The target is a glutathione-dependent peroxiredoxin from Alphaproteobacteria.

Target sequence: MVEIIKAGDSLPDVAVKAIVKDEIKDIKLSLLFADHSLMHPKNKKIVLFSVPGAFTPTCSAKHLPGFLTYASAFKEKKIDDIVCLSVNDPFVMKAWCDANKAGNDIIFIADGNATLSKSIGLTFDGSMYSLGERSQRFAMVLDGLKVEKLFVEKPGVFDVSSAQKVLASLV

Starting nanobody (VHH), numbered sequentially along the chain: QLQLVESGGGLVQAGGSMRLSCAASGSISDYGMGWHRQAPGKQRELVAAILGSITGYDDSVKGRFTISRDNTKNTVYLQMNSLKVEDTAVYYCARTKEDFGQPAYWGQGTQVTVSS

A model of the two together, with the target as the first chain:
């Protein structure tokens, strides 16, 4: 049984497929979540949210639009990037990003093999809906790879991981 | 509060058919709907689910049961064909709080008894 990640733990430094400014990249999380413009790379402050699937009803109607609406407010709170994680292939994630015109506001991680989601213990079995194994709905505040805050939804709920709730948690 | 009311259960012989209905007091269109069953002394188990046009079935009922819905009537159906004695259970209709996940709202159940 994979242990569920908690605040104070670090994300594993796995390679991911990410959509960054409309381009699909293969990149390690440590590189994605750091500012490399300096002699010594500096950790980024990240808000990451995870959805059960691109194009699914709540994800498309509520979760992603919330983070797009509040993107400027997160920047004012010194969040460097907003990241969306889903267990989808990079072609689906790119299409979803394009459909929402999100390429300038949100980095998308296509966790298509569920490698990252499994490693942090935040998956669910979506087989009854022909989704297969998917990531749970959650949000995190990260300092580089370190989890500072974690907001995991109970199954079938959308509440604590919303942009409004995560933004309210930032002082 | 959303109410779910099942109907259509009863006694049927093995090999027979039965259709269950679940009337909801509110909208079902954006939510996961499901039929669960609980046999005596057993855990409640999900046997069929629907979200939009996507349907799913437990292996024990595939090819025999069909879930469907009428969003204009806020009603979910379970057509059960080729019934077996092991299908005997109380059948519950359920709705999720969001599009999928664990059920948040349950009906009171309807008994299905399959005799040999």
């Amino acid at each position: 049984m994979v242990e569920i990640i908690k605040a104070g733990d670090s994300l594993p430094d796995v390679a991911v497929k990410a959509i960054v400014k409309d381009e699909i990249k293969d990149i390690k999380l440590s590189l994605l979540f750091a500012d490399h413009s300096l002699m010594h790379p500096k950790n980024k402050k990240i808000v990451l949210f995870s959805v059960p699937g691109a194009f699914t009803p709540t994800c498309s109607a509520k979760h992603l639009p919330g983070f797009l609406t509040y993107a400027s407010a997160f920047k004012e709170k010194k969040i460097d990037d907003i990241v969306c994680l889903s267990v989808n292939d990079p072609f689906v994630m790119k299409a979803w990003c394009d459909a929402n015109k999100a390429g300038n506001d949100i980095i998308f991680i296509a966790d298509g093999n569920a490698t990252l989601s499994k490693s942090i213990g935040l998956t669910f079995d979506g087989s009854m809906y022909s989704l297969g194994e998917r990531s749970q709905r959650f949000a995190m505040v990260l300092d580089g790879l370190k989890v500072e805050k974690l907001f995991v939804e109970k199954p079938g709920v959308f509440d604590v991981s919303s942009a409004q709730k995560v933004l309210a948690s930032l002082v | 509060q959303l109410q779910l009311v099942e109907s259509g259960g009863g006694l049927v012989q093995a090999g027979g058919s039965m259709r269950l209905s679940c009337a909801a007091s509110g909208s079902i269109s954006d939510y996961g709907m499901g039929w669960h069953r609980q046999a005596p002394g057993k855990q409640r188990e999900l046997v069929a689910a629907i979200l939009g046009s996507i349907t799913g079935y437990d292996d024990s009922v595939k090819g025999r049961f069909t879930i469907s819905r009428d969003n204009t009537k806020n009603t979910v159906y379970l057509q059960m064909n080729s019934l077996k004695v092991e299908d005997t259970a109380v059948y519950y209709c359920a709705r999720t709080k969001e599009d999928f996940g664990q059920p948040a709202y349950w009906g009171q159940g309807t008994q299905v008894t399959v005799s040999s």

All structures and binding effects described here are computed predictions, not measurements.

## Design 1: L51I/D99L

The predicted outcome of L51I/D99L for engagement of the target is a loss. In the starting binder, Leu51 in CDR2 rests against target Tyr129, while Asp99 in CDR3 lies against target Pro57 and Thr58 and hydrogen-bonds to the latter. The variant cannot be placed reliably on the target. A leucine side chain cannot form hydrogen bonds, which is a plausible cause, though the altered branching at position 51 may also matter. Neither mutation is kept.

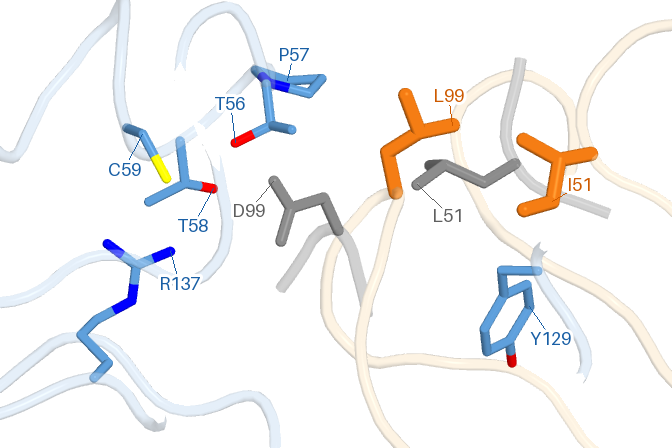
D99L and L51I near target Pro57, Thr58 and Tyr129, with old side chains in gray, new ones in orange and target residues in blue. These views use one predicted model apiece and draw its polar contacts as dashes; some don't hold up in repeat predictions, and the text doesn't count them.

## Design 2: F100L

The verdict on F100L is reduced binding in the prediction. Binder Phe100, in CDR3, sits among target Pro52, Thr56, Tyr129 and Leu131, a largely nonpolar patch. Leucine is also hydrophobic, but smaller and not aromatic. No dependable complex emerges for this sequence, so the contacts cannot show why it loses. The starting design remains the running best.

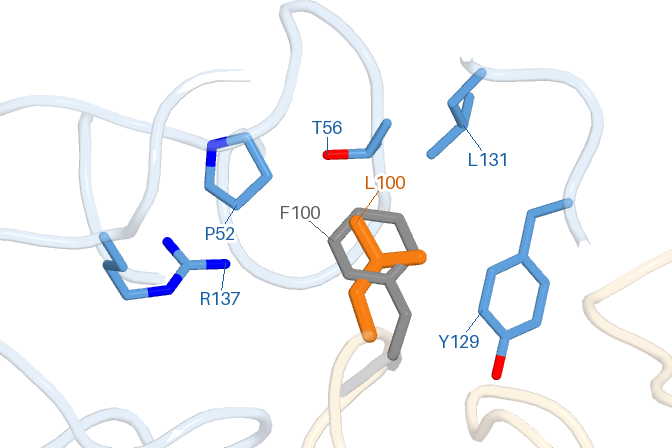
F100L beside target Pro52, Thr56, Tyr129 and Leu131.

## Design 3: G32A/Q102P

Introduced into the running best, G32A/Q102P produces a predicted gain in binding. In the binder's CDR1, Gly32 only grazes target Tyr129, whereas Ala32 packs against it. In CDR3, Gln102 brushes target Pro155 and Gly156, whereas Pro102 settles onto Pro155. Binder Asp99 also gains a hydrogen bond from its backbone to target Thr58, and binder Phe100 reaches target Phe124. Both new residues restrict backbone motion and may steady the loops, but their contributions cannot be separated. Both are carried forward.

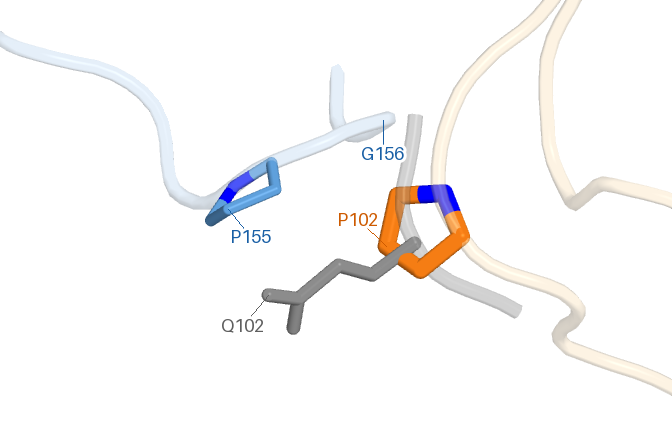
Q102P beside target Pro155 and Gly156.

## Design 4: D99L/F100W

For target engagement, the modelled outcome of D99L/F100W is a large loss. Binder Asp99 hydrogen-bonds to target Thr58 in the running best, and binder Phe100 fits against target Pro52, Phe124, Tyr129 and Leu131. The variant's position on the target is uncertain. Removing a polar anchor, crowding the neighbouring patch with a bigger ring, or both could be responsible. The pair is dropped.

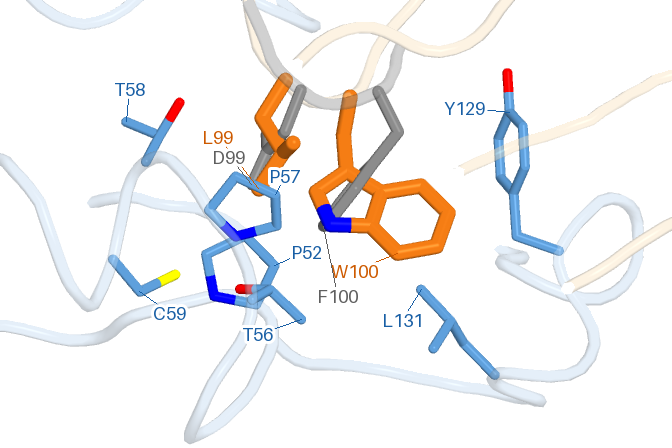
F100W and D99L, laid onto the earlier design's pose, near target Pro52, Pro57, Thr58, Tyr129 and Leu131.

## Design 5: L51Y/G101T

The computed verdict on L51Y/G101T is sharply reduced binding. Binder Leu51 leans on target Tyr129, and Gly101 in CDR3 makes glancing contact with target Tyr129 and Gly156. The new contacts cannot be read with confidence. Tyrosine may be too bulky at position 51, or threonine may disfavor a loop shape that glycine permits. Design 3 stays the running best.

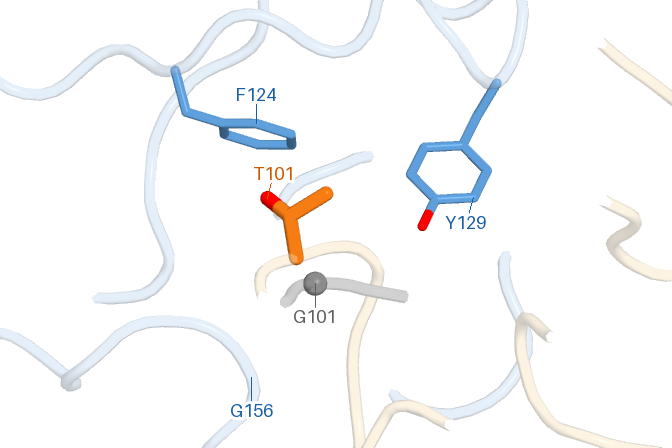
G101T with target Phe124, Tyr129 and Gly156.

## Design 6: I54H/E98P

Added to the running best, I54H/E98P produces a large loss in predicted binding. Ile54 in CDR2 contacts target Tyr129. Glu98 in CDR3 hydrogen-bonds to target Thr58, forms a salt bridge with target Lys62 and lies along target Gly156, Val157 and Phe158. No trustworthy arrangement is found for the variant. Proline removes the carboxylate and constrains the backbone, while histidine makes a hydrophobic contact more polar. Either could hurt, and neither is retained.

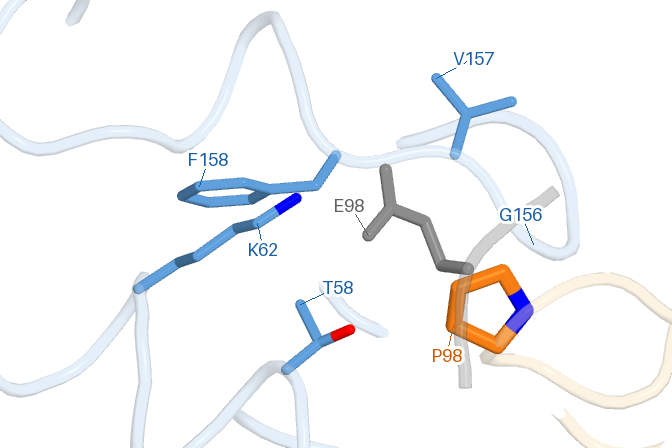
E98P, laid onto the earlier design's pose, with target Thr58, Lys62, Gly156, Val157 and Phe158.

## Design 7: F100W

The outcome of F100W alone is a large loss in expected engagement. Binder Phe100 nestles among target Pro52, Phe124, Tyr129 and Leu131, but with tryptophan the binder has no well-defined placement. The patch probably lacks room for an indole. This mutation could by itself account for design 4, which therefore says little about D99L. It is discarded.

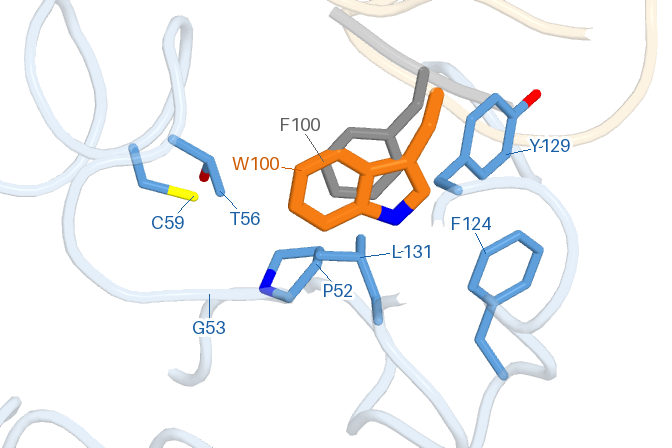
F100W among target Pro52, Thr56, Phe124, Tyr129 and Leu131.

## Design 8: A32G/P102R

The verdict on A32G/P102R is weaker predicted binding. The mutations remove the methyl group of binder Ala32, which meets target Tyr129, and the ring of binder Pro102, which meets target Pro155. The resulting complex is too uncertain to inspect. Lost packing and looser loops would fit the result of design 3, but again the two positions change together. The running best is unchanged.

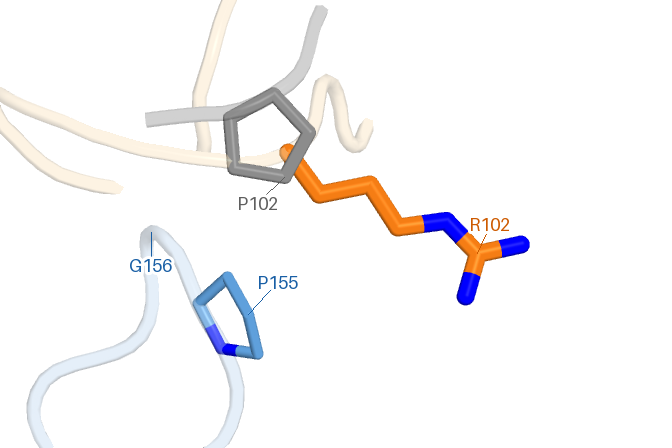
P102R next to target Pro155 and Gly156.

## Design 9: K97S/P102R

Placed in the running best, K97S/P102R produces a steep fall in computed binding. Lys97 in CDR3 only skims target Gly156, while binder Pro102 rests on target Pro155. Neither replacement can be located reliably. P102R is shared with design 8 and is a reasonable suspect. The larger loss here suggests that Lys97 may also matter, in a way its faint target contact does not explain. Both mutations are set aside.

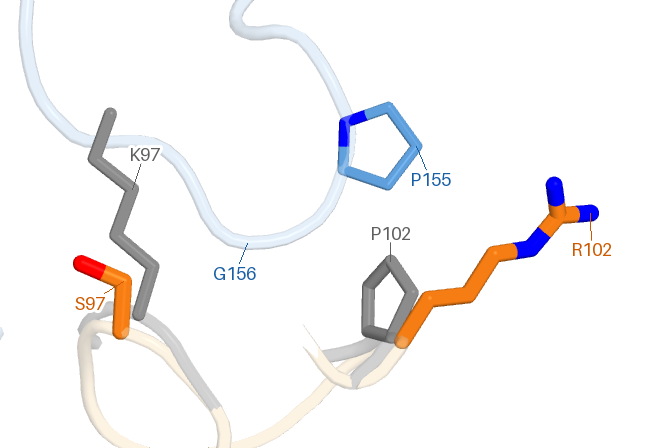
P102R and K97S, laid onto the earlier design's pose, near target Pro155 and Gly156.

## Design 10: F100Y/P102T

The predicted outcome of F100Y/P102T for target engagement is a large loss. Tyrosine adds a hydroxyl where binder Phe100 faces target Pro52, Phe124, Tyr129 and Leu131, and threonine replaces the binder proline lying on target Pro155. With no credible complex, the cause is an inference: the hydroxyl may be hard to bury, or CDR3 may lose rigidity. Design 3 is still the running best.

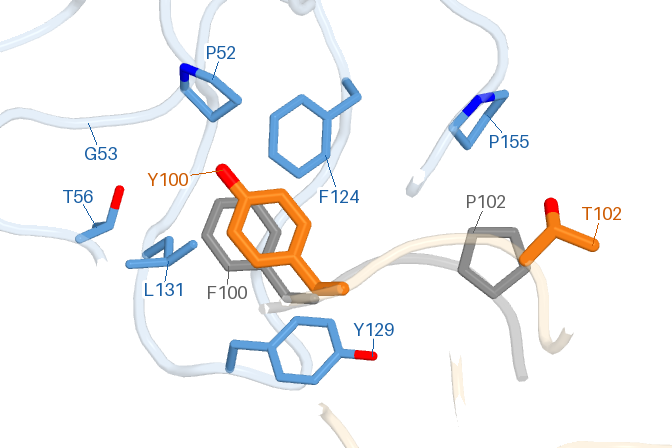
F100Y and P102T with target Pro52, Phe124, Tyr129, Leu131 and Pro155.

## Design 11: F100L

The verdict on F100L, now made alongside Ala32 and Pro102, is improved binding in the prediction. Binder Leu100 keeps phenylalanine's contacts with target Tyr129 and Leu131 but gives up those with target Pro52 and Phe124, so the contacts alone do not explain the gain. The same mutation loses in design 2, and the backgrounds differ only by G32A/Q102P. That pair may hold the loops in a way that suits the smaller side chain. F100L is carried forward.

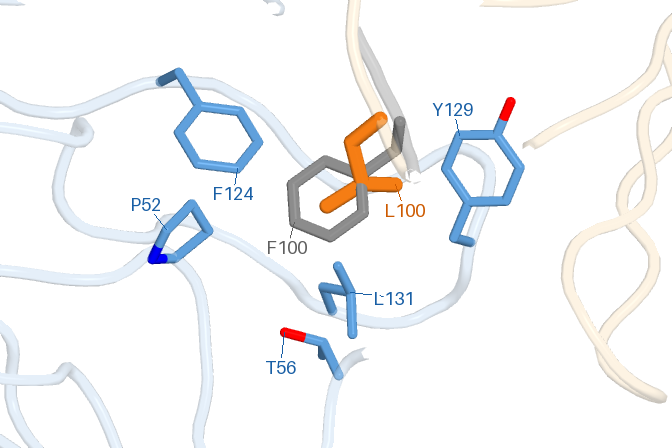
F100L among target Pro52, Thr56, Phe124, Tyr129 and Leu131.

## Design 12: G56H

Introduced into the running best, G56H produces a gain in modelled binding. Binder Gly56, in CDR2, has only marginal contact with target Met128 at this stage, and histidine supplies a ring that packs against it. Elsewhere, binder Leu100 picks up target Pro52, while binder Ala49 loses its contact with Met128. Covering the flexible, nonpolar methionine from position 56 plausibly outweighs that loss. G56H joins the running best.

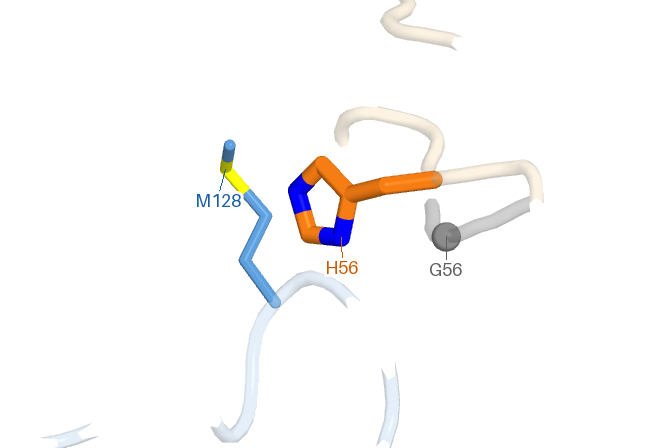
G56H beside target Met128.

## Design 13: E98L

For engagement of the target, the computed outcome of E98L is a loss. Binder Leu98 still lies against target Thr58, Gly156, Val157 and Phe158, but glutamate's hydrogen bond to Thr58 and salt bridge with target Lys62 are gone. Binder Asp99 also loses its backbone hydrogen bond to Thr58, and binder Leu100 leaves target Pro52. Since packing at position 98 survives, the carboxylate seems to be what matters, perhaps also by positioning its neighbours. Glu98 stays.

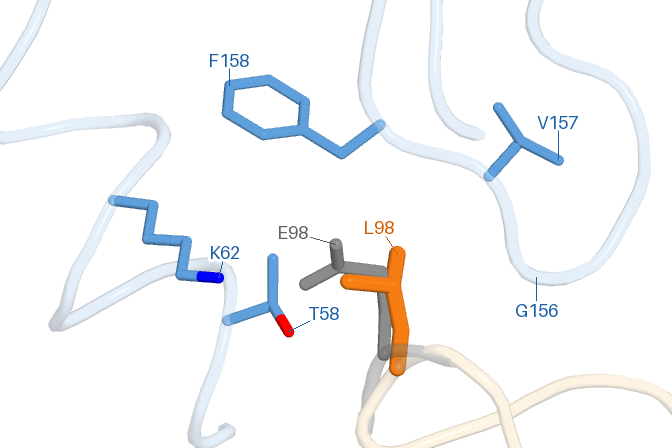
E98L with target Thr58, Lys62, Gly156, Val157 and Phe158.

## Design 14: Y31F

The verdict on Y31F is essentially unchanged predicted binding. Tyr31 in CDR1 just reaches target Lys62, and phenylalanine makes no consistent target contact. The hydroxyl appears to contribute little at this edge of the interface. The mutation is not carried forward.

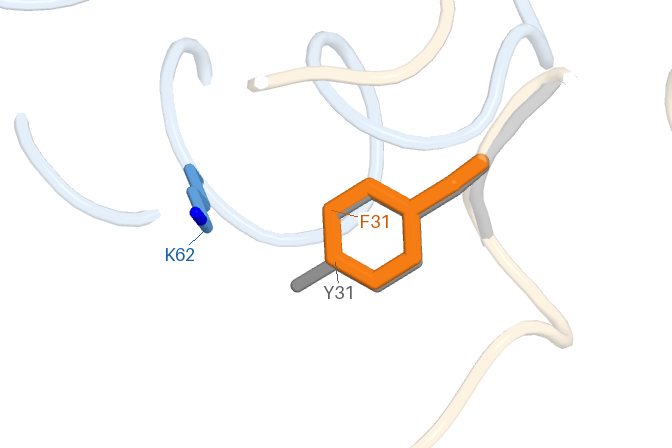
Y31F near target Lys62.

## Design 15: A49V/D99M

Made in the running best, A49V/D99M produces a large drop in expected binding. Ala49 in CDR2 sits against target Tyr129. Binder Asp99 contacts target Pro57, hydrogen-bonds to target Thr58 and by now forms a salt bridge with target Arg137. The variant has no reliable placement. Methionine cannot replace the carboxylate's interactions, and valine may crowd Tyr129, so either could contribute. Neither is kept.

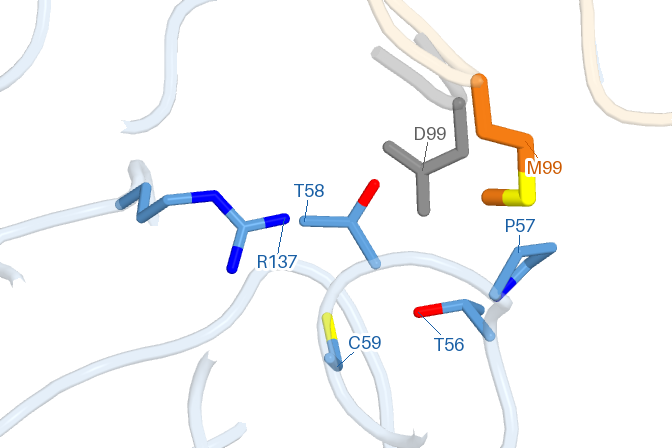
D99M beside target Thr56, Pro57, Thr58, Cys59 and Arg137.

## The overall best

Design 12 ranks highest. It carries G32A/G56H/F100L/Q102P, has a confidently modelled interface and is predicted to bind far better than the start.

Its sequence: QLQLVESGGGLVQAGGSMRLSCAASGSISDYAMGWHRQAPGKQRELVAAILGSITHYDDSVKGRFTISRDNTKNTVYLQMNSLKVEDTAVYYCARTKEDLGPPAYWGQGTQVTVSS

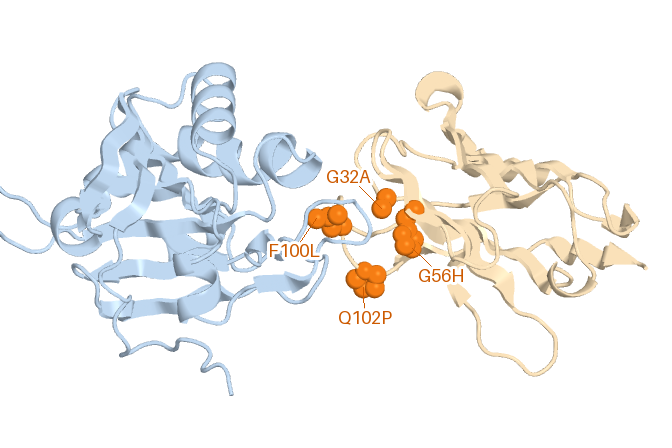
The whole final complex, with the target in pale blue, the binder in pale orange and side chains that differ from the start as orange spheres.

## What this target wants

The predictions favor an acidic pair in CDR3 facing the target's helical residues Pro57, Thr58 and Lys62. Binder Glu98 pairs with target Lys62, binder Asp99 pairs with nearby target Arg137, and both hydrogen-bond to Thr58. A single mutation supports the need for Glu98. The case for Asp99 is less direct, because its replacements always come with another mutation.

Beside this pair, the predictions favor a moderately sized hydrophobe at binder position 100, against target Pro52, Tyr129 and Leu131. Leucine is preferred with binder Ala32 and Pro102 present, and phenylalanine in the starting background. Ala32 and Pro102 are favored together, with the proline on target Pro155. In the best design, binder Ala49, Leu51 and Ile54 give target Tyr129 aliphatic surroundings, binder His56 and framework Leu46 cover target Met128, and binder Asp30 touches target Pro57.

The predictions argue against tryptophan at binder position 100 and against trading the charge of Glu98 for packing alone. On the weaker evidence of paired mutations, they also discourage hydrophobic residues at 99, tyrosine at 100, replacing Gly101 or Pro102, and bulkier or more polar side chains around target Tyr129.